Designing a minibinder for spore-associated protein A

How does a helix settle onto a surface that is both oily and polar? On spore-associated protein A from Actinoplanes, the site is mostly β-strand, with aromatic rings lying among acidic and amide side chains. An 89-residue minibinder has to cover the rings without stranding the polar groups away from water.

Target: MLKTRIGAAAVALAAGVTTIATGSAPAIAADVNPYSASAICGSGYSVIDKQVSEGEYYMYLLYNSSNGKNCAVTLKQANLGTKTLTDVYLIGQKNAGAAEDYGKFEYYAGPVYLYAPNECIQWGGFATVGGSTYYYNSPWEHCG

Starting binder: NDDDEGLTDVEIVSALFARVIILIAPYQAKGAKLDPELLKAFQEQGRKMEPKGSAEAILAMIKDMREKGGLPEEEFEEIKRKAEAVLAR

Modelled complex:
Amino acid sequence: MLKTRIGAAAVALAAGVTTIATGSAPAIAADVNPYSASAICGSGYSVIDKQVSEGEYYMYLLYNSSNGKNCAVTLKQANLGTKTLTDVYLIGQKNAGAAEDYGKFEYYAGPVYLYAPNECIQWGGFATVGGSTYYYNSPWEHCG
Amino acid sequence: NDDDEGLTDVEIVSALFARVIILIAPYQAKGAKLDPELLKAFQEQGRKMEPKGSAEAILAMIKDMREKGGLPEEEFEEIKRKAEAVLAR
């Protein structure tokens, strides 16, 4: 009778499904962004400022003292792996200009870089969750 | 810019809000002074990002910037068209 083989095949398939044992990962991994702002900005960049909107985004401002540049990144904290409208920018108050990364992204917007010695910067962006956008725009700050 | 096709009203006003913020800095660097009550209202909309309220604040800000000579016609007309489309819905 084929029941024994079907039973063994079902056990083997269940074991194969069990070895996929990734069943716990989707619920946990979906809300945790696997990227780090310092890795995105690159070697020499350290976090100097952060803005958090829990469940929506973590925004980071980084600085590299070797090259004098600012870097900004928006890390999504929802809809990871799904393209949603995401934005990050840096703006100089005087002569440095602006940099922005805007689009439908799976995990993050950026990096964006700005060389703004001896002038204040403004930084910010947004992430989109549940049909709403969640926005940050800093005051003029980091004026060194 | 044509990338706005298929965007929701929230997405449209969020992108316009960011664009206006980026435009403010060089405008102020030229010595032009923004209406402080319009700027305050614009910033308050950034916390809510409600489509119609944001579109109204965006329109008020770009009209003030245009009146004071700091906003190119092409940029003004594009932002205006998009914000007005949100208000019309």
């Amino acid at each position: 009778m084929l029941k024994t083989r079907i039973g063994a095949a079902a056990v083997a398939l269940a074991a194969g499904v069990t070895t996929i044992a990734t069943g716990s990962a989707p619920a946990i991994a979906a809300d945790v962004n696997p990227y780090s702002a310092s890795a995105i900005c690159g070697s020499g960049y350290s976090v100097i400022d952060k803005q958090v909107s829990e469940g929506e985004y973590y925004m980071y401002l980084l600085y590299n003292s070797s090259n004098g540049k600012n870097c900004a990144v928006t890390l999504k904290q929802a809809n990871l792996g799904t393209k949603t409208l995401t934005d990050v920018y840096l703006i100089g108050q005087k002569n440095a200009g602006a940099a922005e990364d805007y689009g439908k992204f799976e995990y993050y917007a950026g990096p964006v870089y700005l060389y703004a010695p001896n002038e204040c910067i403004q930084w910010g962006g947004f992430a989109t969750v549940g049909g709403s956008t969640y926005y940050y725009n800093s005051p003029w700050e980091h004026c060194g | 810019n044509d990338d706005d096709e298929g965007l929701t009203d929230v997405e449209i006003v969020s992108a316009l809000f960011a664009r206006v913020i980026i435009l403010i800095a060089p405008y102020q660097a030229k010595g032009a002074k923004l209406d402080p009550e319009l700027l305050k209202a614009f910033q308050e909309q950034g916390r809510k990002m409600e489509p119609k309220g944001s579109a109204e604040a965006i329109l008020a800000m770009i009209k003030d910037m245009r009146e004071k000579g700091g906003l190119p016609e092409e940029e003004f007309e594009e932002i205006k068209r998009k914000a007005e489309a949100v208000l019309a819905r």

No design here has been made or tested, and all structures and outcomes are predictions. Each trial modifies the working design, the best so far. Residues named with numbers below 50 are the binder's, and the rest are the target's.

Trial 1. Problem: Ser14, in the binder's first helix, touches the target's Phe126 and hydrogen-bonds to Thr133. Could you tell me whether Ser14Phe is likely to hurt the interaction? Solution: Yes, it likely hurts a great deal. No reliable pose emerges. The hydroxyl is gone, and the ring may not fit with these neighbours in this arrangement.

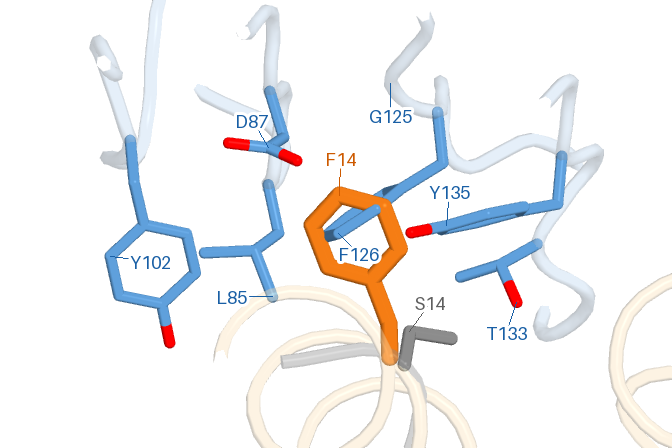
Ser14Phe overlaid on the earlier pose near Phe126 and Thr133, with the old side chain gray, the new one orange and target residues blue. Throughout, dashed lines are the polar contacts of just the one model drawn; some don't hold up in repeat predictions, and the text doesn't count them.

Trial 2. Problem: Ile22, further along that helix, rests against the target's Tyr89, Ile91 and Glu100. Does Ile22His undermine the working design? Solution: Yes, predicted binding falls sharply, and the binder's placement becomes uncertain. A polar, flat ring is probably a poor substitute for branched hydrocarbon here.

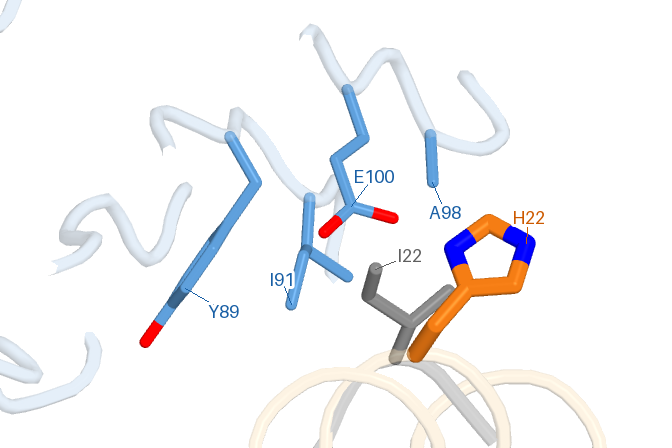
Ile22His overlaid on the earlier pose beside Tyr89, Ile91 and Glu100.

Trial 3. Problem: Ala18 meets the target's Tyr135, with a backbone hydrogen bond, Ile21 contacts Tyr89 and Asn137, and Gly46 in the second helix grazes Tyr135. Should I expect Ala18Val/Ile21Ser/Gly46Ser to boost binding? Solution: No, expect a decline. There is no dependable pose, and no single replacement can be blamed.

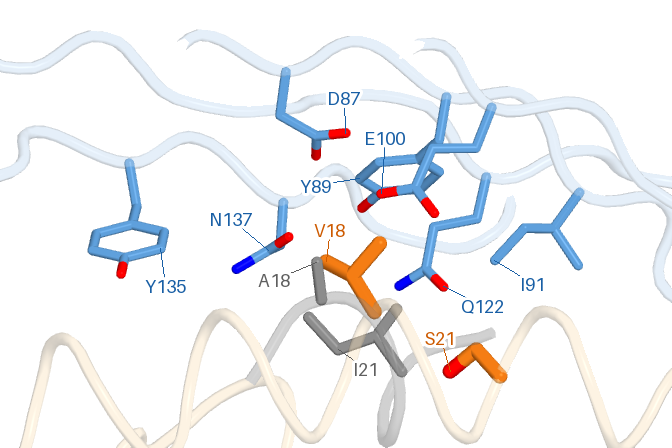
Ala18Val and Ile21Ser near Tyr89, Tyr135 and Asn137.

Trial 4. Problem: Ala15, in the first helix, touches the target's Tyr102. How would Ala15Arg change the interaction? Solution: It is predicted to strengthen it. Arginine keeps the Tyr102 contact and forms a salt bridge with Glu100, so length and positive charge seem to suit this aromatic, acidic patch. Arg15 joins the working design.

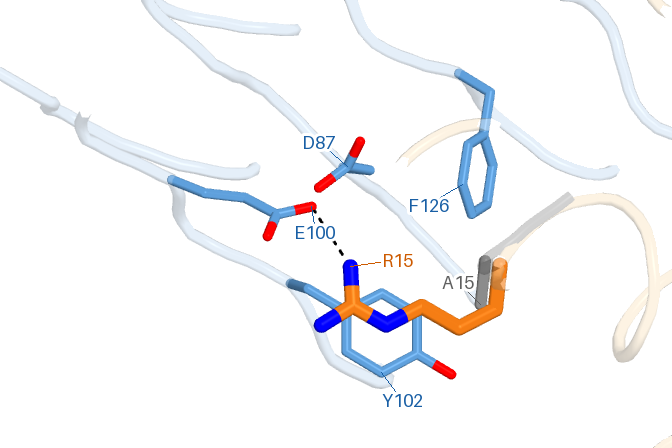
Ala15Arg beside Glu100 and Tyr102.

Trial 5. Problem: Consider Ile21Ser alone, where isoleucine lies against the target's Tyr89 and Asn137. Does it raise, lower or preserve binding? Solution: It lowers predicted binding steeply, leaving no trustworthy pose. This arrangement probably relies on nonpolar bulk that serine cannot supply.

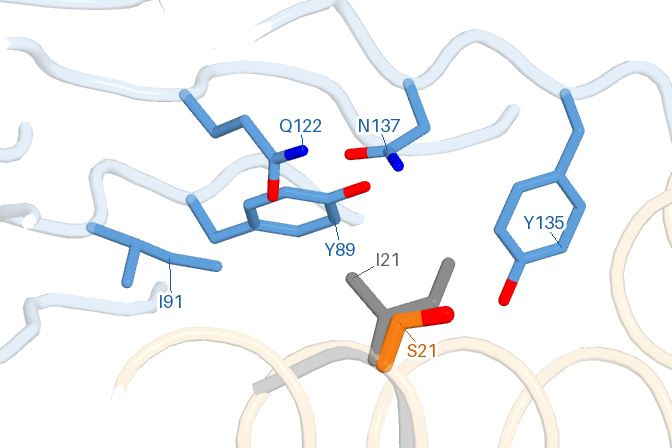
Ile21Ser overlaid on the earlier pose near Tyr89 and Asn137.

Trial 6. Problem: With Arg15 present, Ile22 still contacts the target's Tyr89, Ile91 and Glu100. Is Ile22His likely to hurt now? Solution: Yes, the predicted loss is again large and the pose unresolved. The new salt bridge apparently cannot compensate for losing this hydrophobic contact.

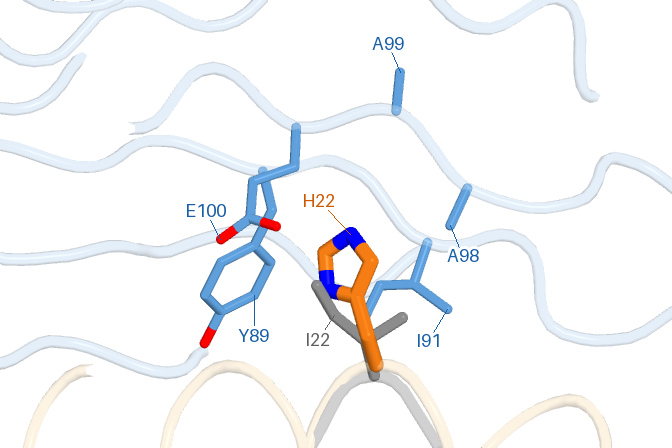
Ile22His overlaid on the Arg15 design's pose beside Tyr89, Ile91 and Glu100.

Trial 7. Problem: Lys48, in the second helix, has no consistent contact with the target. Does Lys48Arg undermine the working design? Solution: No, the prediction builds on it. Arginine hydrogen-bonds to Ser132 and lies against Tyr134, perhaps helped by its broad, flat guanidinium group. Elsewhere, Ala29 trades Gln93 for Lys94, Ala18 leaves Tyr135 and Ala25 leaves Ile91. Arg48 is carried forward.

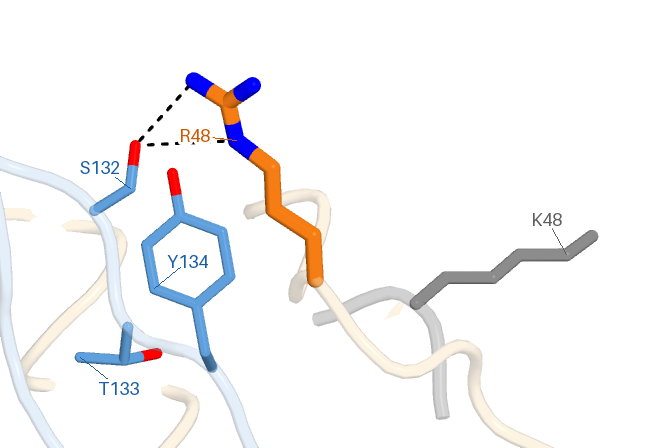
Lys48Arg near Ser132 and Tyr134, with the old binder overlaid on the new pose.

Trial 8. Problem: Ala18 now only brushes the target's Asp87, Tyr89 and Glu100. Should I expect Ala18Val to boost binding? Solution: No, expect a drop. Valine presses against Asp87, Tyr89, Phe126 and Tyr135, but more contact need not help. In this pose it may crowd the surface or shield Asp87 from water.

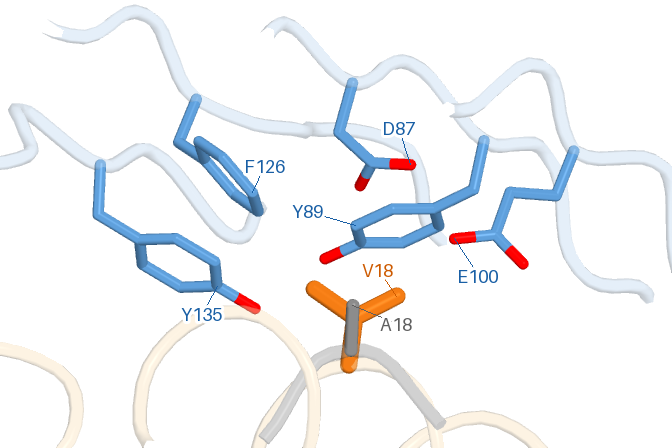
Ala18Val among Asp87, Tyr89, Phe126 and Tyr135.

Trial 9. Problem: Ser14 engages the target's Phe126 and Thr133, Ile22 meets Tyr89, Ile91 and Glu100, and Gly46 skims Tyr135. How would Ser14Met/Ile22Asn/Gly46Phe change the interaction? Solution: It would weaken it severely in the model, with no credible pose. A polar residue at 22 echoes the histidine trials, but either bulky addition could also contribute.

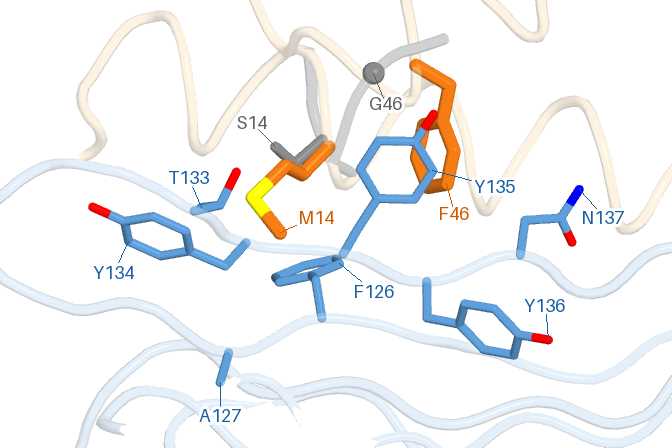
Ser14Met and Gly46Phe overlaid on the earlier pose near Phe126, Thr133 and Tyr135.

Trial 10. Problem: Consider Leu7Met, in the loop before the first helix, where leucine touches the target's Leu85. Does it raise, lower or preserve binding? Solution: It lowers predicted binding greatly. Methionine also touches Leu85, so the contacts do not explain the loss.

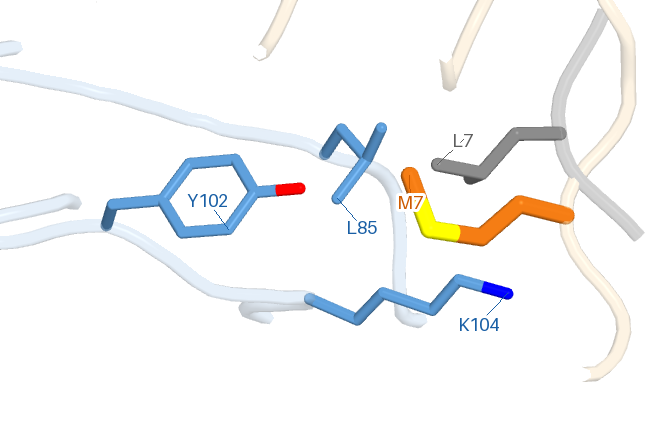
Leu7Met beside Leu85.

Trial 11. Problem: Ser14 sits against the target's Phe126 and Thr133, Ala18 grazes Asp87, Tyr89 and Glu100, and Ile21 contacts Tyr89 and Asn137. Could you tell me whether Ser14Phe/Ala18Val/Ile21Ser is likely to hurt? Solution: No, it should actually help a great deal. The binder shifts, and Phe14 nestles among Tyr89, Gly125, Phe126, Tyr135 and Asn137. Val18 meets Tyr89, while Ser21 hardly reaches Ile91 and Gln122. Glu11 now hydrogen-bonds to Thr133 and Phe17 touches Asn137, as the contacts with Leu85 and Ser132 made by Leu7, Glu11 and Val10 disappear. Each replacement was unfavorable alone in an earlier design. Together, added bulk at 14 and 18 and less at 21 may let the helix reseat itself. All three are kept.

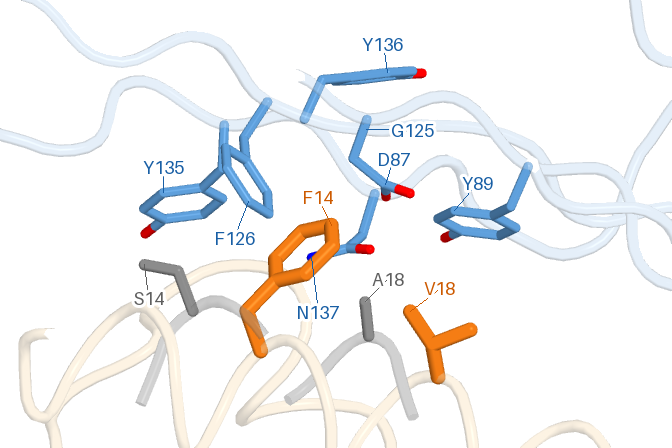
Ser14Phe and Ala18Val near Tyr89, Phe126, Tyr135 and Asn137.

Trial 12. Problem: In the shifted pose, Arg48 makes a backbone hydrogen bond with the target's Tyr135. Does Arg48Lys undermine the working design? Solution: No, it keeps pace in the prediction. Lysine makes the same bond, suggesting that arginine's side chain matters less in this pose. Arg48 stays.

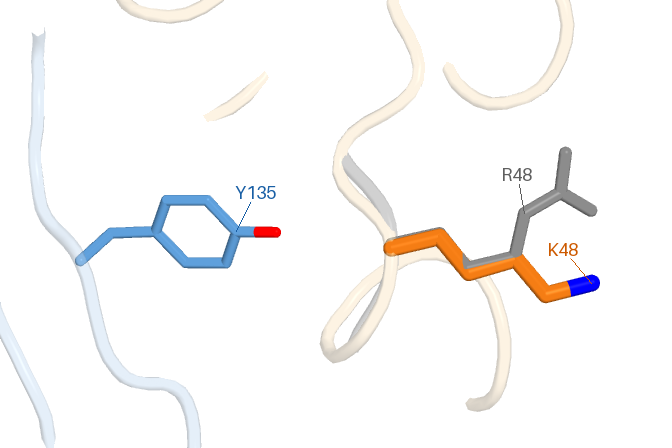
Arg48Lys beside Tyr135.

Trial 13. Problem: Glu11 hydrogen-bonds to the target's Thr133, Phe14 occupies the aromatic cluster, and Ala29, late in the first helix, touches Lys94. Should I expect Glu11Met/Phe14His/Ala29Leu to boost binding? Solution: No, expect a steep decline. Met11 contacts Leu85, Phe126 and Thr133 without the hydrogen bond. His14 hydrogen-bonds to Asp87 and Asn137 but loses Tyr135, Leu29 meets Asn95, and Ile22 leaves Ile91. A polar ring may suit the cluster less well, though the causes cannot be separated.

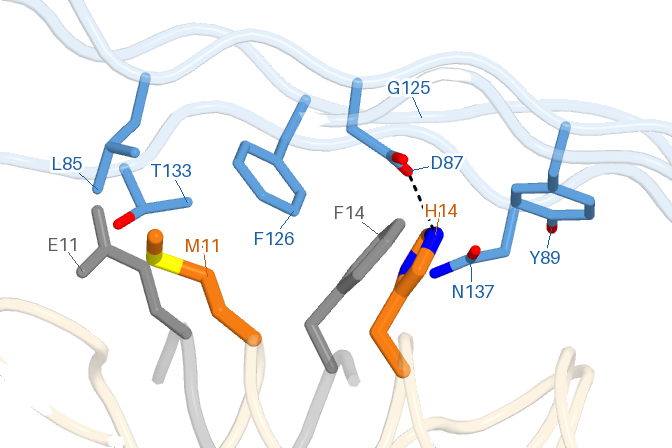
Phe14His and Glu11Met near Asp87, Phe126, Thr133 and Asn137.

Trial 14. Problem: Arg15 pairs with the target's Glu100 and leans on Tyr102. How would Arg15Ala change the interaction? Solution: It is expected to weaken it. Alanine makes no lasting contact, presumably being too short to reach either residue in this pose.

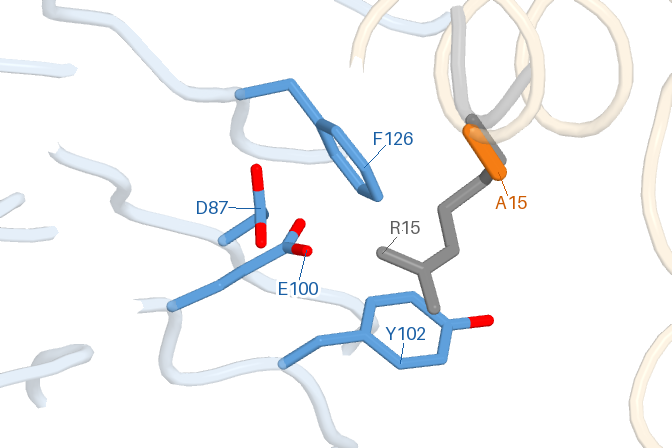
Arg15Ala near Glu100 and Tyr102.

Trial 15. Problem: Consider Ala29Gly, where alanine rests against the target's Lys94. Does it raise, lower or preserve binding? Solution: It lowers predicted binding. Glycine only grazes Lys94 and Asn95. Removing the methyl group probably costs a small nonpolar contact and may loosen the helix.

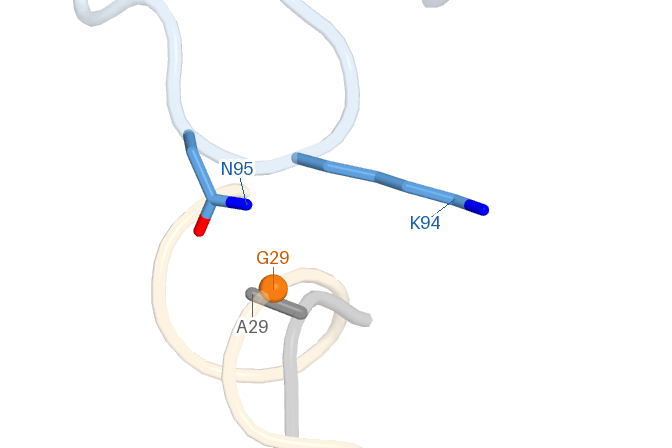
Ala29Gly beside Lys94 and Asn95.

Trial 16. Problem: Arg15 still spans the target's Glu100 and Tyr102. Is Arg15Lys likely to hurt the interaction? Solution: No, predicted binding stays about the same. Lysine keeps the Tyr102 contact without the salt bridge, suggesting that a long, positive side chain matters more than that particular pairing. Arg15 stays.

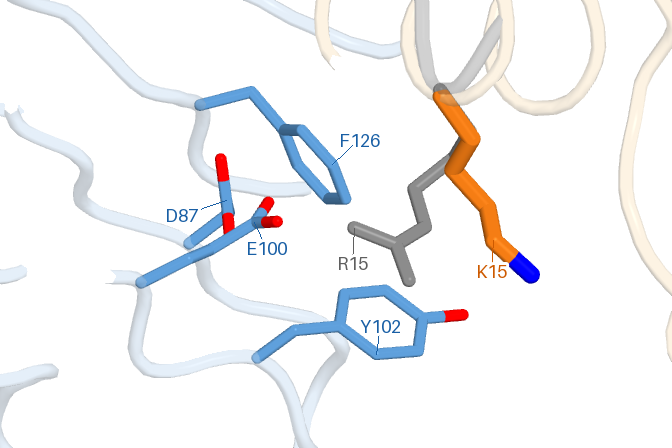
Arg15Lys near Glu100 and Tyr102.

The best design is the one from trial 11, carrying Ser14Phe/Ala15Arg/Ala18Val/Ile21Ser/Lys48Arg. It is predicted to bind far better than the start, with a confidently modelled interface.

Final binder: NDDDEGLTDVEIVFRLFVRVSILIAPYQAKGAKLDPELLKAFQEQGRRMEPKGSAEAILAMIKDMREKGGLPEEEFEEIKRKAEAVLAR

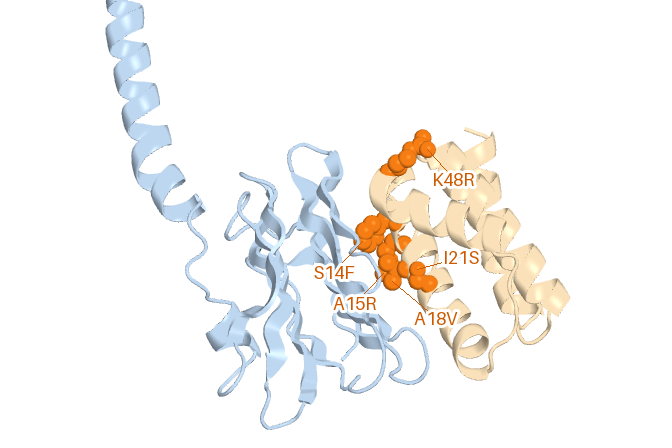
The final complex, with the target pale blue, the binder pale orange and side chains that differ from the start as orange spheres.

So what does this target want? The predictions favor phenylalanine at binder position 14, among the target's Tyr89, Phe126 and Tyr135, when it comes with valine at 18 and a small serine at 21. They favor a long, positive residue at 15 reaching Tyr102, hydrophobic isoleucine at 22 against Ile91, and alanine over glycine at 29 beside Lys94. Glu11 adds a hydrogen bond to Thr133, while binder residues 46 to 48 make backbone hydrogen bonds with Tyr135 and Asn137, with arginine or lysine serving at 48.

The predictions argue against polar residues at 22, trimming 15 to alanine, and introducing Phe14, Val18 or Ser21 singly. Methionine at 7 also fares poorly in the earlier pose. On this surface, the side chains along the helix seem best chosen as a set.